A binder at this site on a bacterial peptidase A2 domain-containing protein had to cover exposed aliphatic side chains while accommodating the charged groups and glycine-rich loop beside them. The starting design, a 75-residue minibinder, met this mixed surface with its first two helices.

Target sequence: MRFPYREFSRGQFAPIVNLEVWGGGRWIEVEAYIDSGATYSIFHADTAGILGIAYANGKKIMIRVGDGNLISVYLNKLPVKFAEHRFNAAVGFSKDLGVGFNLLGRVDFFDRFRICFNDKEKFLETTYL

Starting binder sequence: SRNWRVVSAFARFAQREGYPVEPSLKFYNRLRRAAYRATREELRRMVEEFARENGLPPKRVRFDGDGLEIEAVPQ

A model of the two together, with the target as the first chain:
């Protein structure tokens, strides 16, 4: 499946795509940055509040971010629809996520799909493995 | 003070008041991205406009120290 990059600031494009997450008894469209540098997917905790997801009963883990700091993440298994496929994915929720995007990481995404980035043409393509 | 608290205050308010989920989430992401460069006044206008555009009760947005309050305007 092909996803165009999203303009997140004037003239600045990033591999931000839509997916659906099961929350509050329905499928809800969310956006996230496709990040091969992240082991786990991490969403802002504010996103869980809006989705109606109680995340704090998830497994609490510490994740090291790029500057060497550790952040608290509550890991939850959620039903998702991504690239026309439905599966359960590990998604972490954190109040300490210091970037302006939710992140999709390697576990349950890069290990299910081959993801090819084309920065010149500003799109990515997914192939289910 | 930091504009990210405006963003988090909106998220809490939207959840508390039962705002439509998908429009609220799209707006939350837009607000979060804008918080890097927007003035507090611009963020206030964005929130108030969102409420109006989505047929929600009129809201007043106020800053309280480092925080943000969103309240219904009395009829």
């Amino acid at each position: 499946m092909r996803f165009p990059y999203r303009e997140f600031s004037r003239g600045q494009f990033a591999p931000i795509v839509n997916l659906e997450v099961w929350g509050g008894g329905r499928w809800i469209e969310v956006e996230a940055y496709i990040d091969s540098g992240a082991t786990y997917s991490i969403f802002h905790a504010d996103t869980a509040g809006i989705l109606g997801i109680a995340y704090a009963n998830g497994k609490k883990i510490m994740i090291r971010v790029g500057d060497g700091n550790l952040i608290s993440v509550y890991l939850n298994k959620l039903p998702v629809k991504f690239a026309e496929h439905r599966f359960n994915a590990a998604v972490g929720f954190s109040k300490d996520l210091g970037v302006g995007f939710n992140l999709l990481g390697r576990v349950d995404f890069f290990d299910r799909f081959r993801i090819c980035f084309n920065d010149k043409e500003k799109f990515l393509e997914t192939t289910y493995l | 003070s930091r504009n990210w608290r405006v963003v988090s205050a909106f998220a809490r308010f939207a959840q508390r008041e039962g705002y439509p989920v998908e429009p609220s989430l799209k707006f939350y992401n837009r607000l979060r991205r804008a918080a890097y460069r927007a003035t507090r006044e611009e963020l206030r206008r964005m929130v108030e406009e969102f409420a109006r555009e989505n047929g929600l009760p009129p809201k007043r947005v106020r800053f309280d120290g480092d925080g943000l309050e969103i309240e219904a305007v009395p009829q």

All structures and all gains or losses in binding were computed, and none was checked by experiment. Mutations refer to binder positions throughout.

## Variant 1

Mutating tryptophan 4 to phenylalanine, alanine 11 to methionine, valine 21 to serine and leucine 25 to glutamate was predicted to be very harmful to the starting design. Ala11, Val21 and Leu25 had surrounded target Ile50, whereas Trp4 had made no persistent contact. No reliable binding geometry emerged, possibly because serine and glutamate were poor partners for a nonpolar patch.

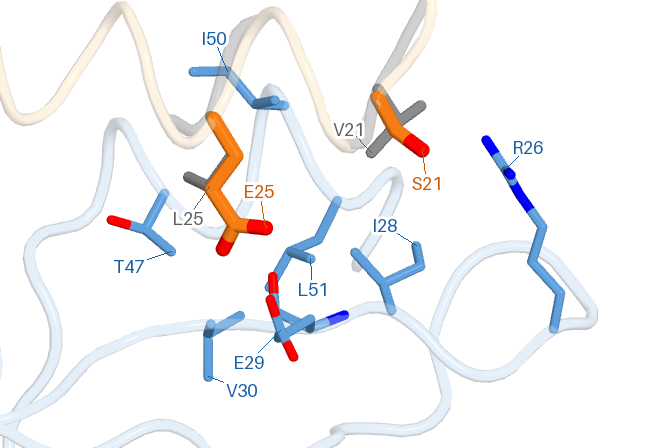
Leucine 25 to glutamate and valine 21 to serine, overlaid on the earlier pose, with old side chains gray, new ones orange and target residues, including Ile28, Val30 and Ile50, blue. Each close-up shows one of several predicted models, with close polar atoms joined by dashes; the text goes by what most predictions agree on, which may be fewer bonds.

## Variant 2

Leucine 25 to lysine with arginine 33 to methionine came out far behind the starting design in the prediction. Leu25 had rested against target Val30 and Ile50, and Arg33 had formed a salt bridge with target Glu31. The variant's placement was uncertain; adding charge at a hydrophobic contact and removing it from an ion pair could each have contributed.

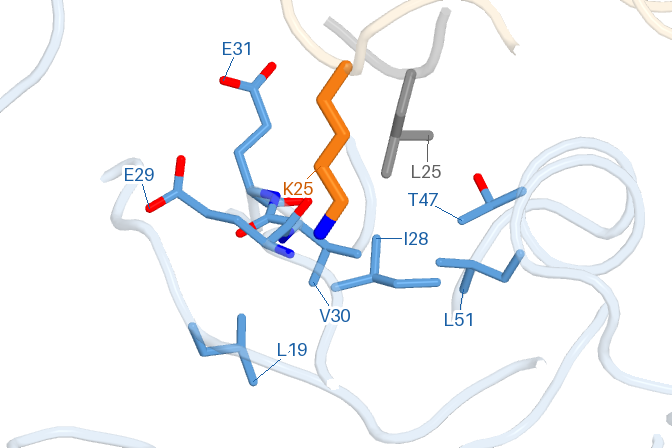
Leucine 25 to lysine, overlaid on the earlier pose, with target Ile28, Val30 and Leu51.

## Variant 3

Changing lysine 26 to asparagine and tyrosine 28 to asparagine was predicted to destabilize the complex severely. Lys26 had only grazed target Glu29, but Tyr28 had hydrogen-bonded to target Asp46 and covered Ile50. Asparagine probably lacked the reach and surface to do both, although no dependable model of the new interface was obtained.

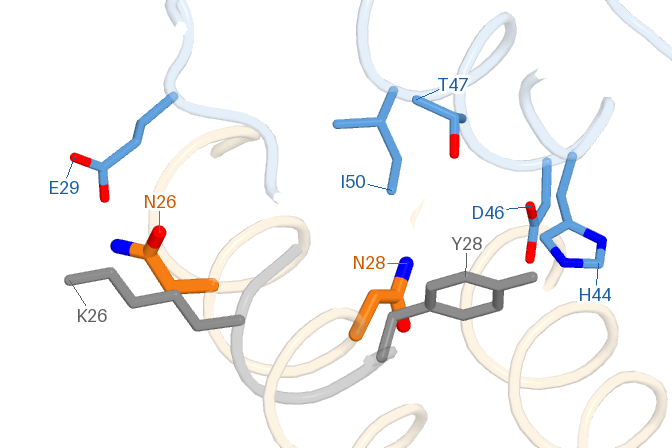
Tyrosine 28 to asparagine and lysine 26 to asparagine, with target Glu29, Asp46 and Ile50.

## Variant 4

The combination of glutamate 22 to asparagine, leucine 25 to phenylalanine, tyrosine 28 to tryptophan and arginine 32 to glutamate was predicted to be highly harmful. All lay in the second helix, where Arg32 had hydrogen-bonded to target His44 and the Val99 backbone. The new contacts were unresolved, but glutamate could not replace arginine as a donor, and the larger rings may have crowded target Ile50.

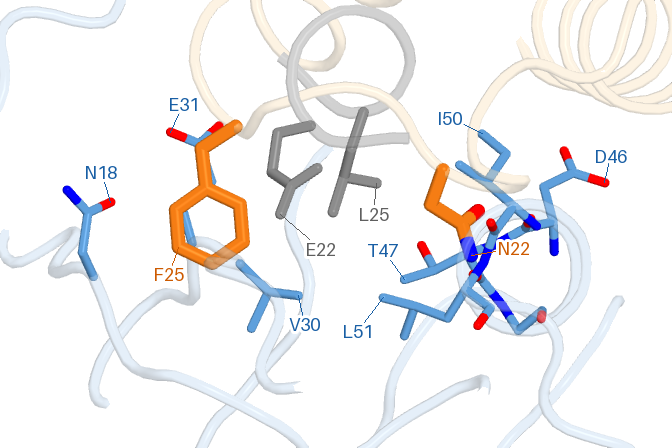
Leucine 25 to phenylalanine and glutamate 22 to asparagine, overlaid on the earlier pose, with target Val30, Ile50 and Leu51.

## Variant 5

With alanine 11 to lysine, arginine 32 to glutamine, arginine 33 to tyrosine and arginine 37 to asparagine, the binder fell far behind in the prediction. It found no well-defined position. Lysine may have been too long for Ala11's place against target Asp46 and Ile50, and tyrosine could not preserve Arg33's salt bridge to target Glu31.

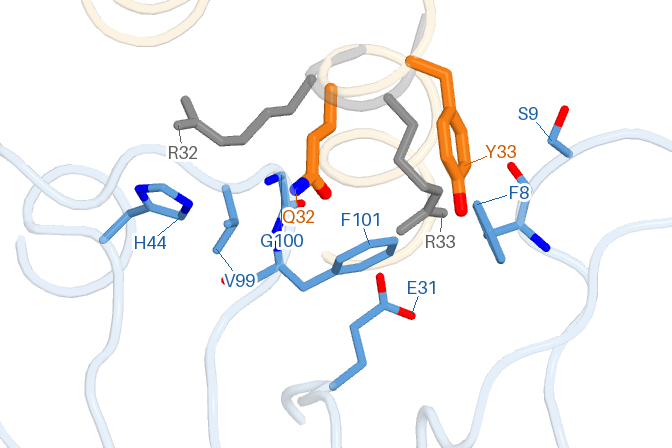
Arginine 33 to tyrosine and arginine 32 to glutamine, overlaid on the earlier pose, with target Glu31, His44 and Phe101.

## Variant 6

Serine 8 to asparagine, glutamate 22 to aspartate, tyrosine 28 to arginine and asparagine 29 to glutamate were together predicted to destabilize the complex greatly. Ser8 and Tyr28 had both hydrogen-bonded to target Asp46, while Asn29 had lain against target Glu31. Disturbed bonding at the first carboxylate and repulsion at the second might explain why no credible arrangement was found.

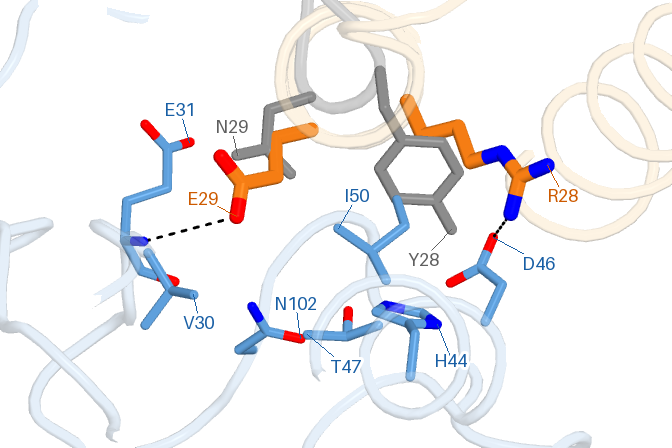
Tyrosine 28 to arginine and asparagine 29 to glutamate, with target Glu31, Asp46 and Ile50.

## Variant 7

A variant carrying serine 8 to asparagine, leucine 25 to glutamine, tyrosine 28 to phenylalanine and asparagine 29 to proline came out far behind in the prediction. Its binding mode was undetermined. Phenylalanine lacked the hydroxyl that had engaged target Asp46, glutamine made a hydrophobic contact position polar, and proline may have distorted the middle of the second helix.

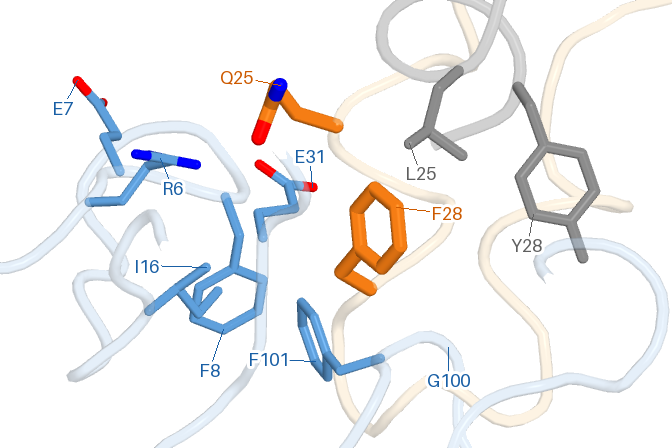
Leucine 25 to glutamine and tyrosine 28 to phenylalanine, overlaid on the earlier pose, with target Phe8, Glu31 and Phe101.

## Variant 8

Mutating proline 20 to aspartate and valine 21 to proline was predicted to stabilize the complex. In the loop before the second helix, Pro20 had made no lasting contact, whereas Asp20 formed a salt bridge with target Arg26. Pro21 kept valine's contacts with target Arg26, Ile28 and Ile50. Elsewhere, binder Gln15 gained a hydrogen bond to the target's Gly49 backbone, and binder Leu25 reached target Leu51.

The ion pair may have helped, as may the tendency of aspartate followed by proline to initiate a helix. Both mutations were carried forward in what became the current lead.

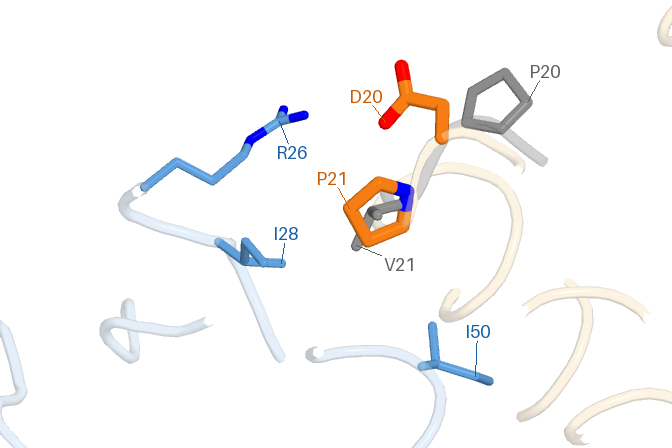
Valine 21 to proline and proline 20 to aspartate, with target Arg26, Ile28 and Ile50.

## Variant 9

Alanine 11 to methionine, tyrosine 28 to arginine, asparagine 29 to leucine and arginine 32 to histidine left the binder far behind the current lead in the prediction. Arg32 had reached the backbone of target Val99 and Gly100, probably too distant for histidine. Packing around target Ile50 may also have suffered without Ala11 and Tyr28, but the model was too uncertain to show it.

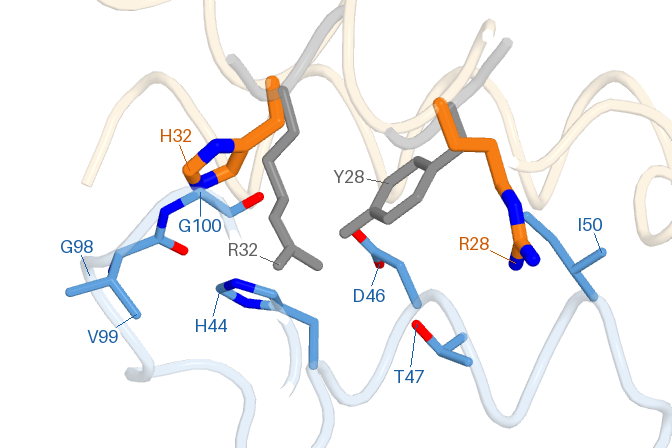
Arginine 32 to histidine and tyrosine 28 to arginine, overlaid on the earlier pose, with target His44, Asp46 and Val99.

## Variant 10

Changing serine 1 to asparagine, arginine 5 to alanine, tyrosine 36 to proline and isoleucine 70 to valine was predicted to be harmless, with no clear gain. Only Tyr36 had consistently engaged the target, hydrogen-bonding to the backbone of Gly98 and Gly100. Pro36 lost those bonds, which suggested that they were dispensable. The mutations were not adopted.

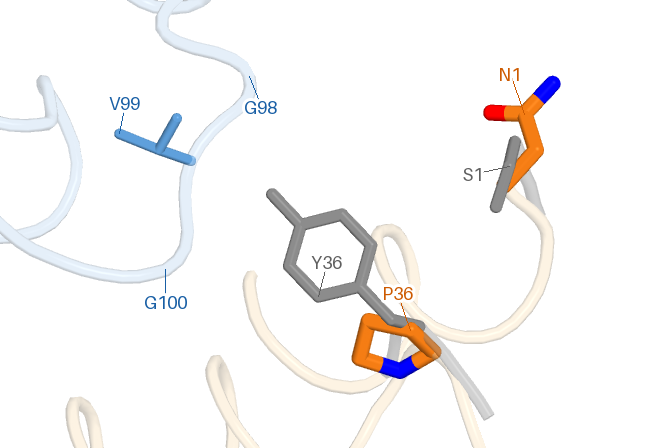
Tyrosine 36 to proline and serine 1 to asparagine, with target Gly98, Val99 and Gly100.

## Variant 11

For serine 8 to tyrosine with tyrosine 28 to glutamate, the prediction was a strongly destabilized complex. Both original hydroxyls had bonded to target Asp46. No trustworthy geometry remained, plausibly because that carboxylate would now face a bulky ring from one helix and a like charge from the other.

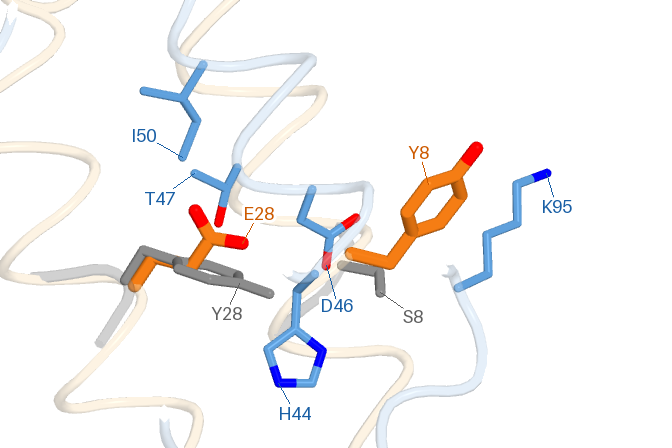
Tyrosine 28 to glutamate and serine 8 to tyrosine, overlaid on the earlier pose, with target His44, Asp46 and Ile50.

## Variant 12

Tyrosine 28 to lysine plus arginine 32 to asparagine was predicted to be very harmful. The original pair had spanned target Ile50, Asp46, His44 and the loop around Gly100. The variant could not be placed reliably. Lysine's charge suited target Asp46 in principle, but apparently did not offset losing the ring and arginine's reach.

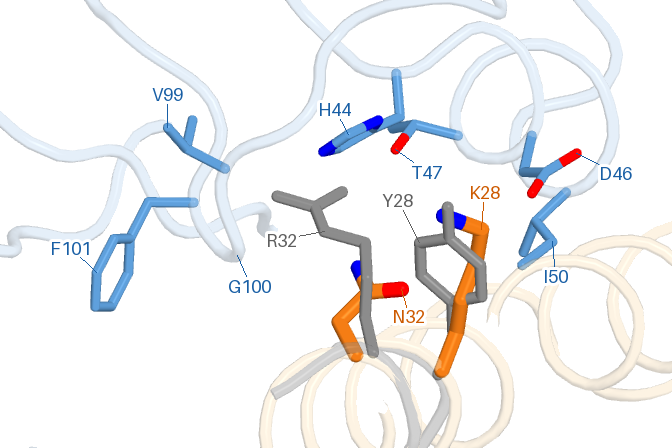
Arginine 32 to asparagine and tyrosine 28 to lysine, overlaid on the earlier pose, with target His44, Asp46 and Gly100.

## Variant 13

Together, glutamine 15 to serine, aspartate 20 to lysine, serine 24 to aspartate and arginine 32 to threonine came out far behind in the prediction. The interface was left undefined. Lys20 may have repelled target Arg26, Asp20's former partner, while Ser15 and Thr32 were probably too short to maintain hydrogen bonds to the target backbone.

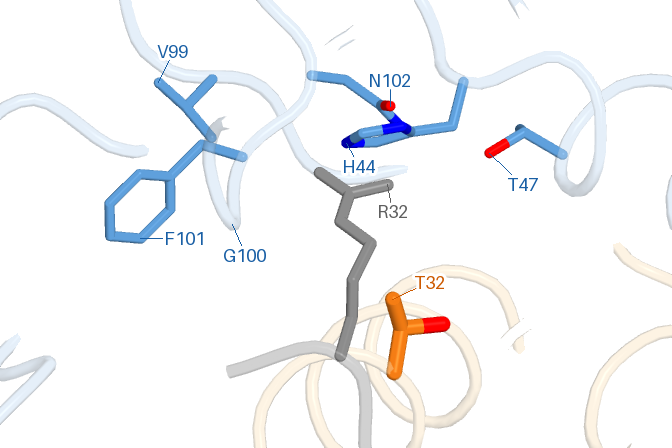
Arginine 32 to threonine, overlaid on the earlier pose, with target His44, Val99 and Gly100.

## Variant 14

Mutating serine 8 to proline, aspartate 20 to glutamate, lysine 26 to alanine and tyrosine 28 to phenylalanine was predicted to destabilize the complex sharply. Position 20 kept its charge and position 28 its ring, but the hydroxyls directed at target Asp46 were gone. That loss, or strain from proline in the first helix, could account for the absence of a convincing binding mode.

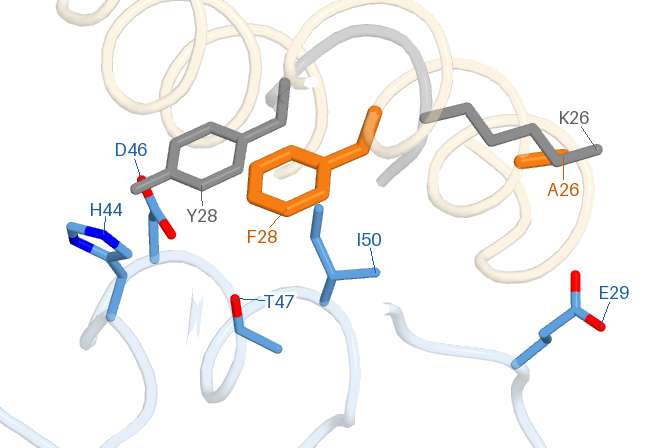
Tyrosine 28 to phenylalanine and lysine 26 to alanine, with target Glu29, Asp46 and Ile50.

## Variant 15

Glutamine 15 to arginine, phenylalanine 27 to leucine, phenylalanine 50 to tryptophan and glutamate 71 to threonine were jointly predicted to be helpful. In the first helix, Arg15 lay against target Gly49 and hydrogen-bonded to its backbone, just as glutamine had. The other positions made no sustained target contact before or after, so the contacts did not explain the gain. All four mutations entered the current lead.

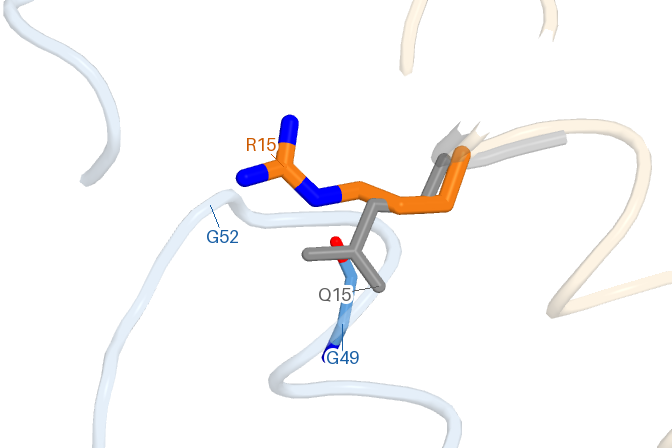
Glutamine 15 to arginine, with target Gly49 and Gly52.

## Variant 16

With tryptophan 4 to alanine, phenylalanine 13 to tyrosine, alanine 51 to leucine and isoleucine 70 to valine, the binder came out ahead in the prediction. In the current lead, Trp4 had leaned on target Gly98 and Val99. Ala4 gave up that contact, and the other mutations added none. The contacts therefore offered no explanation, though packing within the binder may have improved. This variant became the current lead.

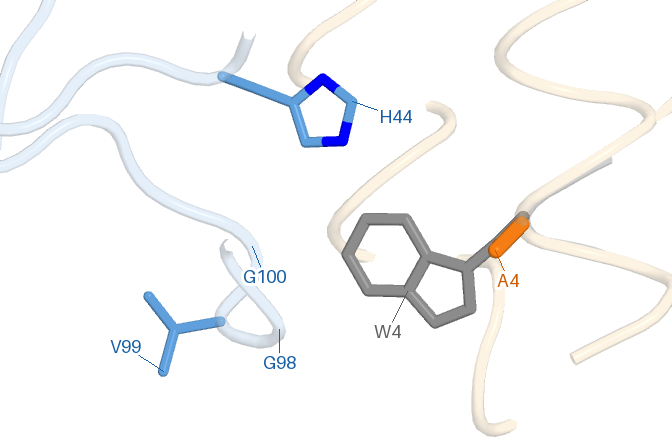
Tryptophan 4 to alanine, with target His44, Gly98 and Val99.

## Variant 17

The set of alanine 11 to phenylalanine, proline 21 to glutamate, asparagine 29 to histidine and arginine 33 to asparagine was predicted to be severely harmful. Asn29 and Arg33 had held target Glu31 through a hydrogen bond and a salt bridge, while Ala11 and Pro21 had flanked target Ile50. No clear arrangement emerged, perhaps because the ion pair was lost as bulk and charge entered the nonpolar patch.

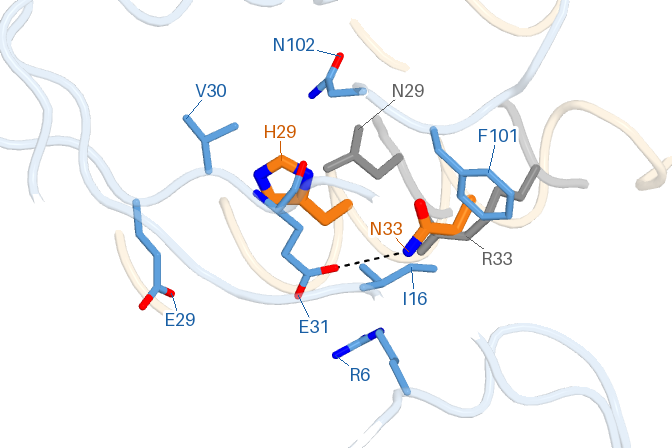
Arginine 33 to asparagine and asparagine 29 to histidine, with target Glu31 and Phe101.

## Variant 18

Serine 8 to alanine, serine 24 to alanine, asparagine 29 to arginine and arginine 32 to asparagine put the binder far behind in the prediction. Ser24 had merely brushed target Ile50, but Ser8, Asn29 and Arg32 had hydrogen-bonded to target Asp46, Glu31 and His44, respectively. Disruption of those bonds seemed the likelier cause, although the new contacts could not be assigned.

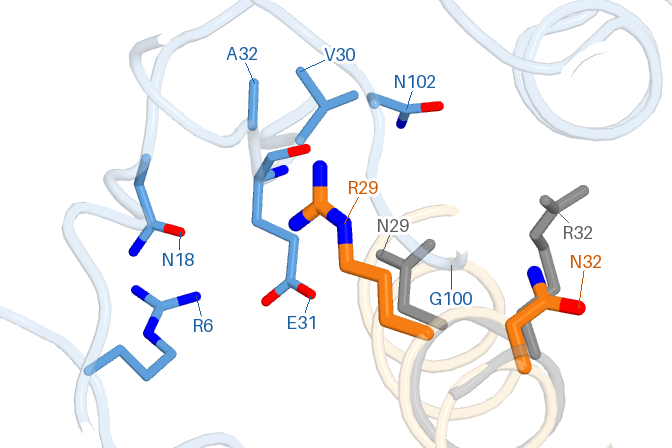
Arginine 32 to asparagine and asparagine 29 to arginine, overlaid on the earlier pose, with target Glu31, Gly100 and Asn102.

## Variant 19

Changing alanine 11 to serine, proline 21 to lysine, glutamate 22 to serine and asparagine 29 to histidine was predicted to destabilize the complex greatly. Glu22 had contacted target Ile28 and bonded to the Glu29 backbone, and binder Asn29 had bonded to target Glu31. The variant's position was doubtful; it may have lost those bonds while presenting a more polar face to target Ile50.

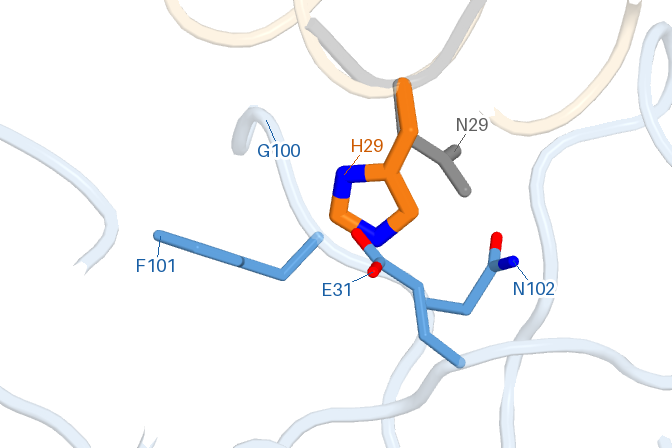
Asparagine 29 to histidine, overlaid on the earlier pose, with target Glu31, Phe101 and Asn102.

## Final design and site preferences

Variant 16 was the best design overall and came out far ahead of the start in the prediction, with a confidently modelled interface. It combined its own mutations with those of variants 8 and 15.

Final binder sequence: SRNARVVSAFARYARREGYDPEPSLKLYNRLRRAAYRATREELRRMVEEWLRENGLPPKRVRFDGDGLEVTAVPQ

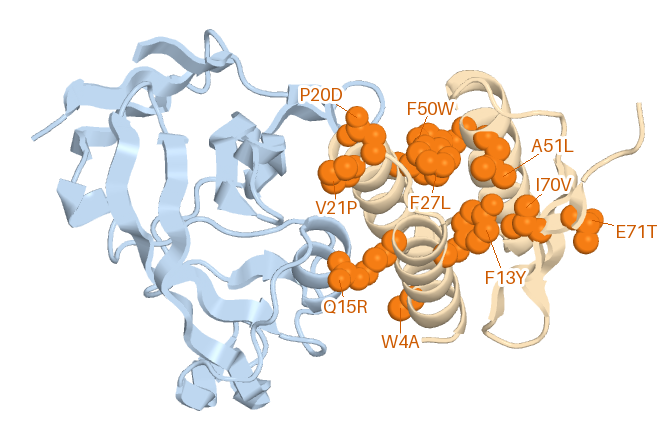
The whole final complex, with the target pale blue, the binder pale orange and side chains that differ from the start as orange spheres.

Because every variant carried several mutations, preferences at single positions remained inferences. Around target Ile50, the predictions favored compact nonpolar binder residues: alanine at 11, proline or valine at 21 and leucine at 25. Beside them, they favored the hydroxyls of binder Ser8 and Tyr28 for target Asp46, a long hydrogen-bond donor in Arg32 for target His44 and the glycine-rich loop, and neutral Asn29 with positive Arg33 for target Glu31. At the rim, they favored an acidic Asp20 facing target Arg26 and a long donor at 15 reaching the target's Gly49 backbone.

Binder positions 4 and 36, and several away from the interface, tolerated change. The predictions argued against adding bulk or polarity at 11 and 25, placing charge at 21, removing the hydroxyls at 8 and 28, replacing Asn29, or shortening and neutralizing the arginines at 32 and 33.